The binder covers a patch of strands and loops on cellulose synthase from Rhodoferax koreense, including a proline-rich stretch near the end of the sequence. It is an antibody Fv, numbered sequentially along each chain. Every structure and binding effect here is computed, not measured.

Target: MQSLIQIFKLDEVKKGIAKKTGNPYEIHTAQAALIDENGQIDTVGVLDIPPALREKVQPGLYAGSFAMKTNFQSGRIESVLTGLVPHVVRAAPPAPSTPAAKA

Starting design: VH: QVQLQESGPGLVKPSETLSLTCAVSGHSFGSGDYWGWIRQPPGRGLEWIGSITYSGSSDTNPSLKSRATISVDTSKNQFSLKLNSVTAADTAVYYCARDHQYIPAFTYWGQGTLVTVSS VL: DIQLTQSPSFLSASVGDRVTIICRASQGTDNPPAWYQQKPGKAPKLLIYAGSILKSGVPSRFSGSGSGTEFTLTISSLQPEDFATYYCQQLDNNLITFGQGTKVEIK

Folding the sequences together gives this model.
């Protein structure tokens, strides 16, 4: 399943030690929006960034791929990001040509 | 539901100006919307003519830039095409269509209107 | 200016066949294309945008892929209603370009 995703910013990495294993862990998230086929924001939220994508992700627009997987802690079936392909928008700003913004 | 409808003369004489209007309903013109004109000569492929934003900024196919003018009237929810100095090569079905800066692809199309250039 | 060349320009296939249409850009922009279906006497209909995302209501037998200068539209199992002409479209430097089209006929 694929959707258009706008990533606005990467959150600070949250680090910790797993209580059961003693192993270190990292949580990478981003502030993002899903964009519908009309170009409008459908929803805004926090996007979990899987380890495979962490080194390449930056703010921008993407075609994002998702898969359904079970969260091992909660037991809930969730959509998990599996891929991001950069997407290009029109370069011209949608803002009006009115000169009021030039001060 | 967004709907687009082309209107204008179906017959235009050589050397004159082709003039079309697209009426948009079910949607107010907004930031990020691009309103386009595309034509298709009979039995041929699609050719993008140009696109315009609600604020009046436009992009035009370089091959048509000297002859084509696209304008918008947000108070009437309409946008228009003028193509000067037409010849028989400008005979085509003319479509208006809507896309968005984040897509960009034409998500909504008018039915198309045939314009014939003939004496 | 980007030129988009589709191949083949024409194909004939049977119901149930897997059909692949190729769109090649004259230079690599990595801009994902859109794909359209057009039936005779009708306006084009958007199938795929952003290279691979299906527009709502489009059957899942349609898919898009590719990168660089080569992109594909695949119909996994051709149906009688898929008789149409297919166009790719790309945006580059605020200019929109269409491929020349691929006509698909059902045997």

Each variant is compared with the parent sequence, the best design so far.

Problem: Would ordering heavy Y108F with light K55Y give me a better binder?

Solution: No, a worse one is predicted. In CDR-H3, F108 lacks the hydroxyl that hydrogen-bonds to target N38. In CDR-L2, Y55 trades a salt bridge with target E37 for packing and a backbone hydrogen bond. Either swap could be responsible.

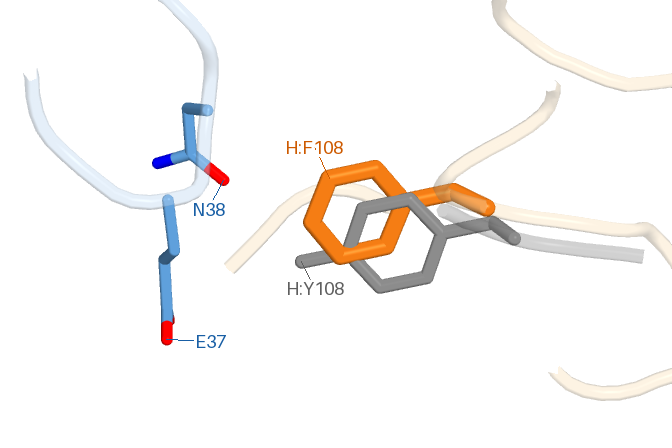
Heavy Y108F beside target E37 and N38, with the old side chain gray, the new one orange and the target blue. In every panel, a dashed line is a polar contact in that particular model; the text goes by what most predictions agree on, which may be fewer bonds.

Problem: In the model, does heavy Y34I with light I53T tighten or loosen the complex?

Solution: It loosens the modelled complex greatly. Heavy Y34 in CDR-H1 meets target R90 and A92, while light I53 lies against target Q2, S3, L4 and A63. Smaller side chains may leave gaps, but the variant has no reliable pose to inspect.

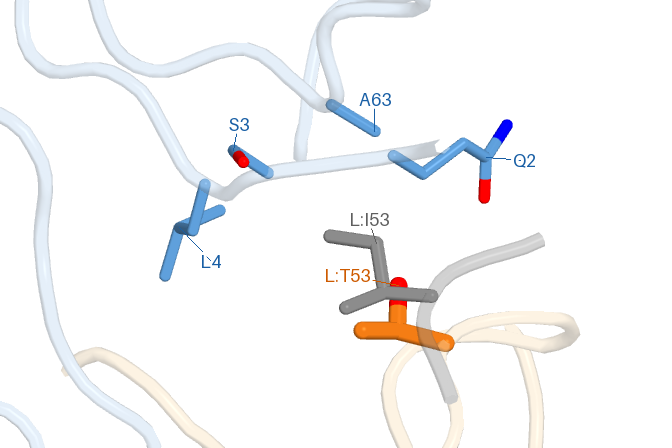
Light I53T with target Q2, S3, L4 and A63.

Problem: Is heavy S55I with heavy H100L likely to gain or lose affinity?

Solution: It is likely to lose affinity. S55 in CDR-H2 touches target P96, and H100 rests on target N38 and G39. Both become hydrophobic, and the model cannot place the variant with confidence, leaving the cause open.

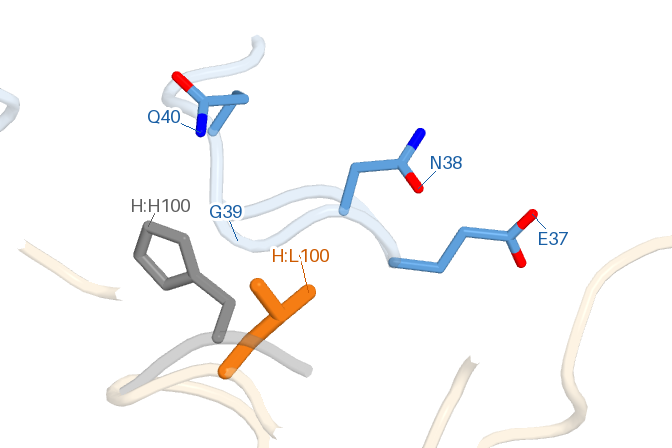
Heavy H100L with target E37 through Q40.

Problem: Does heavy S55Y with light K55Q bind less well than the parent sequence?

Solution: Yes, less well, by prediction. Heavy Y55 extends along target P93 through P96. However, neutral light Q55 cannot keep the salt bridge to target E37, and light S56 loses a hydrogen bond there. A larger contact area does not guarantee a gain.

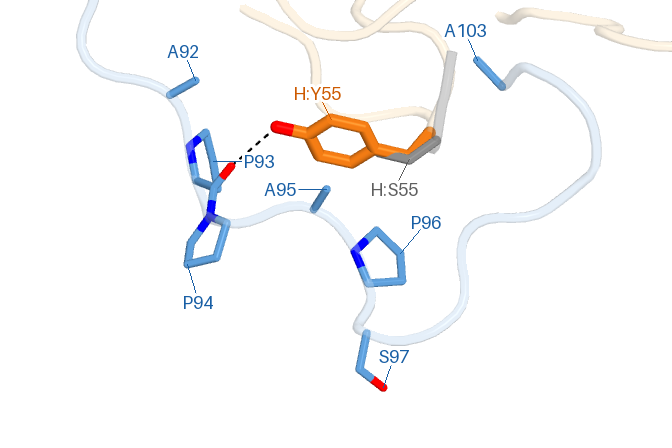
Heavy S55Y with target A92 through S97.

Problem: Characterise the effect of heavy Q101Y with light P32Y on binding.

Solution: The predicted effect is about neutral. Heavy Y101 spreads over target V89, R90, A92 and P93 but loses the backbone hydrogen bond to R90. Light Y32 in CDR-L1 reaches target V85, while light N31 leaves target V88. Gains and losses may cancel.

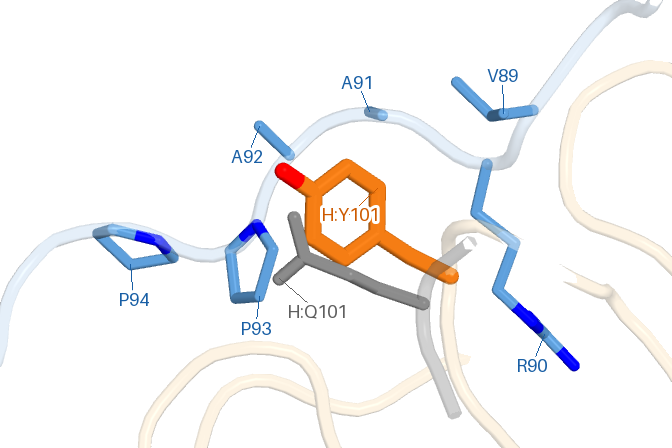
Heavy Q101Y with target V89 through P94.

Problem: Report the expected outcome of light Y49R with light K55R.

Solution: Binding is likely impaired. Framework Y49 lies against target E37, and K55 pairs with its charge. Two arginines might crowd that one carboxylate, though no dependable pose emerges to test the idea.

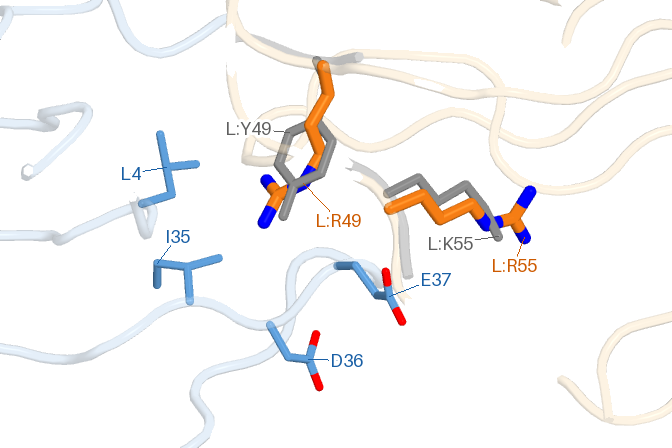
Light Y49R and K55R with target L4, I35, D36 and E37.

Problem: Would ordering light Y49H with light L91I give me a better binder?

Solution: No, a roughly equivalent one is predicted. The smaller H49 loses steady contact with target E37, while I91 in CDR-L3 lies against target R90 as leucine does. New hydrogen bonds from heavy Q101 and light N31 may offset the lost contacts.

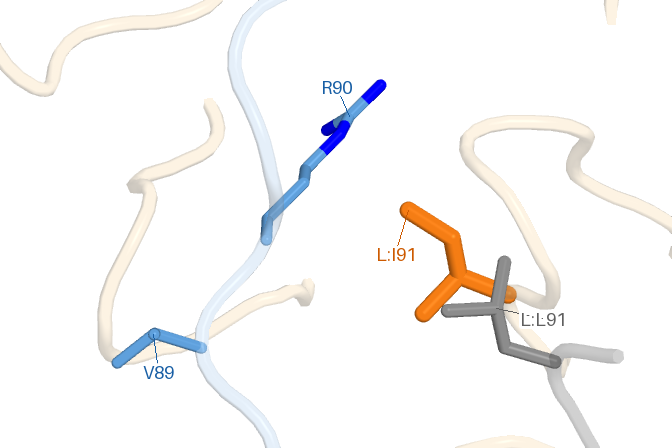
Light L91I with target V89 and R90.

Problem: In the model, does heavy D99M with light S56T tighten or loosen the complex?

Solution: The modelled complex loosens greatly. Methionine cannot reproduce the salt bridge from heavy D99 to target R90, and threonine adds a methyl where light S56 hydrogen-bonds to target E37. The lost charge is a plausible cause, but the pose is uncertain and neither swap is isolated.

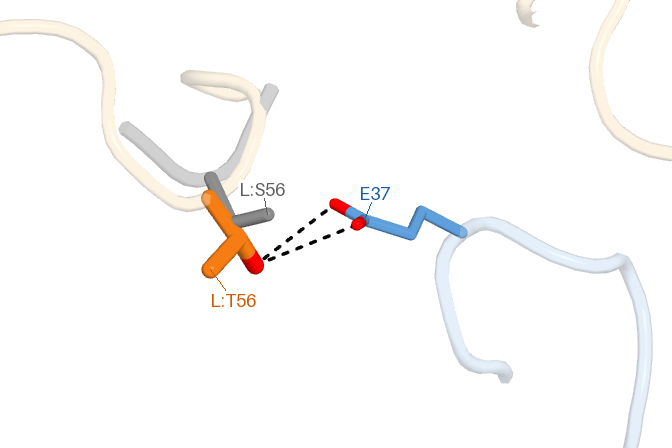
Light S56T with target E37.

Problem: Is heavy S55D with light D30E likely to gain or lose affinity?

Solution: It is likely to gain affinity. Heavy position 55 shifts from target P96 to P93, and neighbouring heavy Y54 gains packing on both prolines and a hydrogen bond to the target P94 backbone. The longer light E30 reaches target V88. Neither acid forms a salt bridge, so fit may matter more than charge. Both swaps enter the parent sequence.

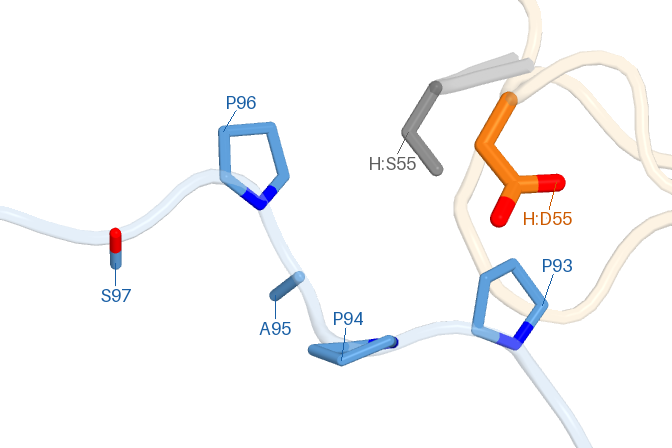
Heavy S55D with target P93 through S97.

Problem: Does heavy P104L with light L91D bind less well than the parent sequence?

Solution: No, it is predicted to bind better. Heavy L104 keeps proline's contact with target R90, while light D91 turns a nonpolar contact with that arginine into a salt bridge. Arginine offers both a chain to pack against and a charged tip, which may explain why the pair suits it. Both swaps carry forward.

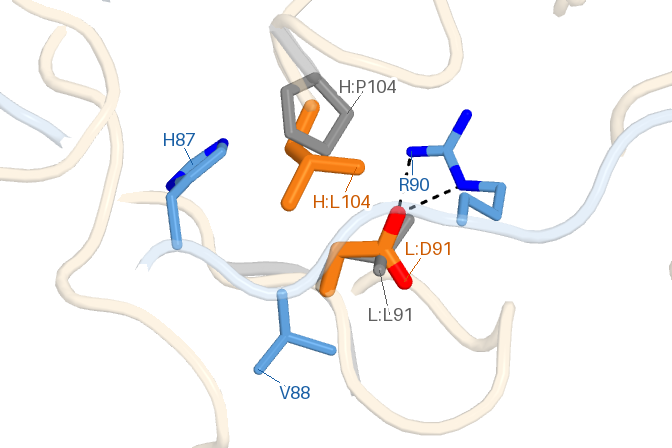
Heavy P104L and light L91D with target H87, V88 and R90.

Problem: Characterise the effect of heavy Q101W with heavy Y108N on binding.

Solution: It is unfavourable, with binding predicted to suffer. W101 keeps the backbone-to-backbone bond with target R90 and spreads to target V89 and P93, but loses glutamine's additional hydrogen bond. The short N108 no longer holds target N38, and heavy Y54 and D55 leave P93. These losses may outweigh the added packing.

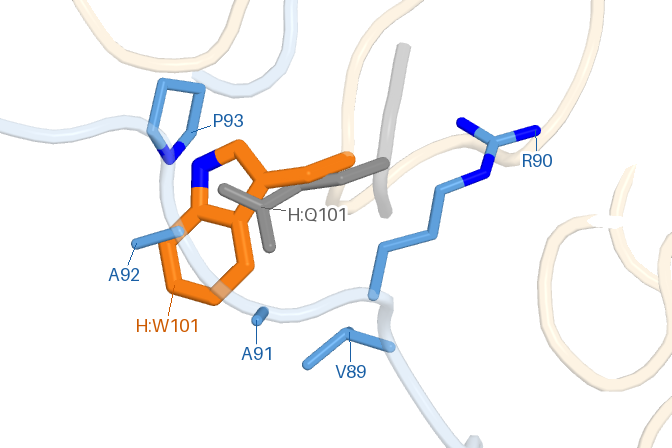
Heavy Q101W with target V89 through P93.

Problem: Report the expected outcome of heavy S57G with light P32R.

Solution: Binding is likely improved. Neither original residue has a steady target contact. Light R32 now reaches target V85, and heavy G57 only grazes target P93 through P96. Glycine may let CDR-H2 resettle, since heavy D55 and D59 gain contacts along that stretch as heavy Y54 loses some. Both swaps join the parent sequence.

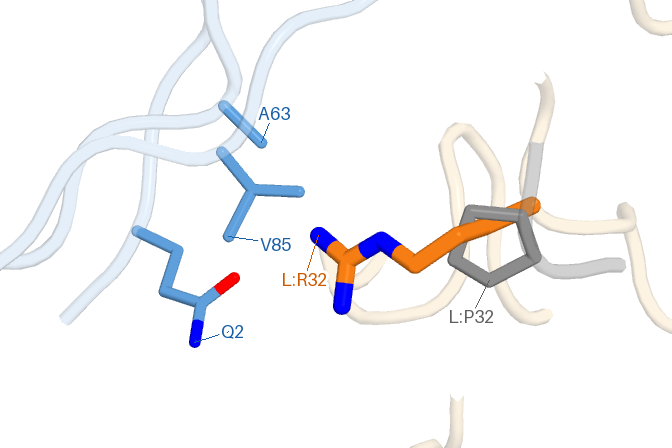
Light P32R with target Q2, A63 and V85.

Problem: Would ordering heavy Y34F with heavy I103L give me a better binder?

Solution: No, the prediction is about equivalent. F34 keeps the ring against target R90 and P93 and adds A92, suggesting that the hydroxyl is dispensable here. L103 keeps isoleucine's contacts with target E37 and G39 and adds N38.

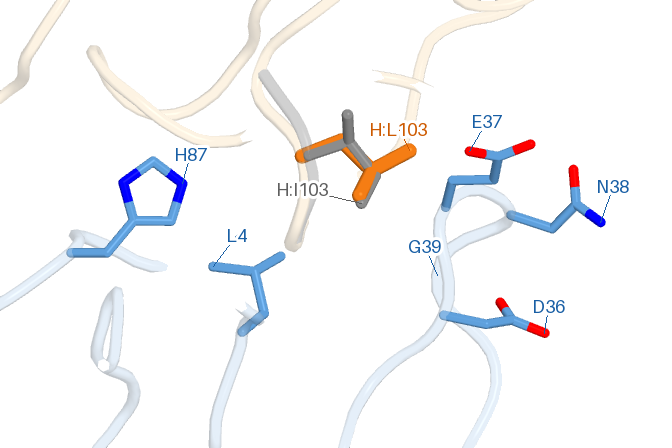
Heavy I103L with target D36 through G39, L4 and H87.

Problem: In the model, does heavy S58T with heavy T107N tighten or loosen the complex?

Solution: Neither; the modelled binding is about unchanged. Position 58 only brushes target P93 and P94 either way. Position 107 goes from grazing target E37 to hydrogen-bonding with its backbone and with target N38. These bonds may simply replace bonds to water.

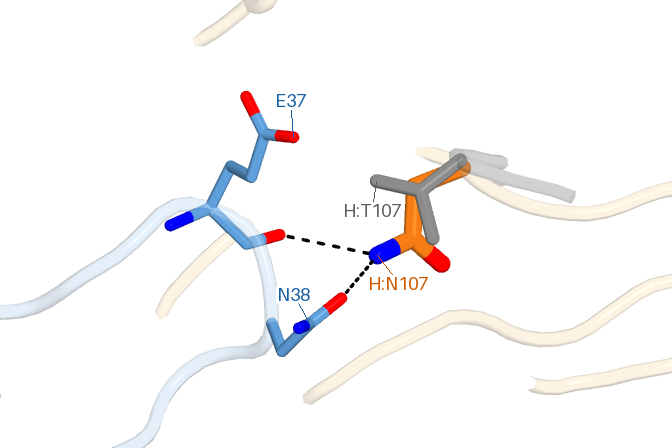
Heavy T107N with target E37 and N38.

Problem: Is heavy I103L with light K55M likely to gain or lose affinity?

Solution: Likely neither; affinity probably holds. Heavy L103 again adds contact with target N38. Light M55 still lies against target E37 but gives up the salt bridge. That bridge therefore seems dispensable in this parent sequence, and its loss alone may not explain the earlier results at light 55.

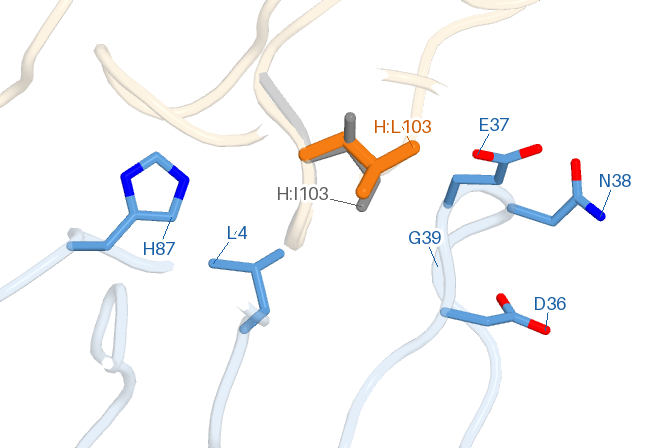
Heavy I103L with target L4, H87 and D36 through G39.

The best design carries heavy S55D, S57G and P104L with light D30E, P32R and L91D. It has a confident modelled interface and is predicted to bind far better than the start.

Final design: VH: QVQLQESGPGLVKPSETLSLTCAVSGHSFGSGDYWGWIRQPPGRGLEWIGSITYDGGSDTNPSLKSRATISVDTSKNQFSLKLNSVTAADTAVYYCARDHQYILAFTYWGQGTLVTVSS VL: DIQLTQSPSFLSASVGDRVTIICRASQGTENRPAWYQQKPGKAPKLLIYAGSILKSGVPSRFSGSGSGTEFTLTISSLQPEDFATYYCQQDDNNLITFGQGTKVEIK

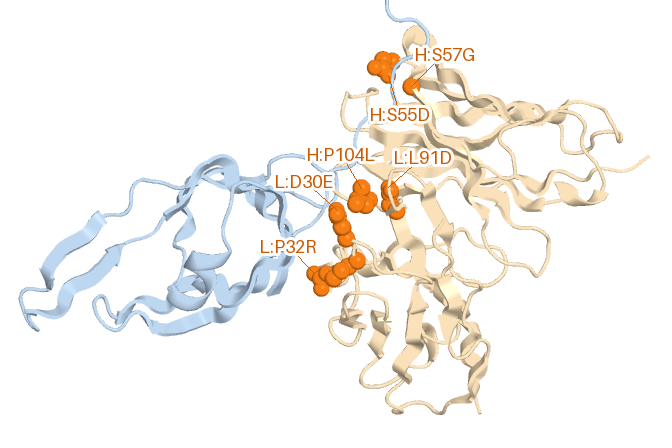
The final complex, with the target pale blue, the binder pale orange and the changed side chains as orange spheres.

The predictions favor surrounding target R90 with acids at heavy 99 and light 91, an aromatic ring at heavy 34, leucine at heavy 104 and a backbone bond from heavy 101. At target E37 through G39, they favor keeping heavy H100, heavy Y108 and light S56, with isoleucine or leucine at heavy 103 and lysine or methionine at light 55. Heavy Y102, never varied, covers target I35, L61 and V89, while hydrophobic light I53 covers target L4 and A63. Along the target's prolines, the favored CDR-H2 has aspartate at heavy 55 and glycine at heavy 57, and CDR-L1 reaches target V85 with arginine at light 32.

Because the swaps come in pairs, the cautions are inferences. The predictions argue against removing the heavy D99 charge, shrinking heavy Y34 and light I53 together, giving up the heavy Y108 hydroxyl, or placing two arginines beside target E37. Variants with larger aromatics at heavy 55 or 101 add contacts without a predicted gain.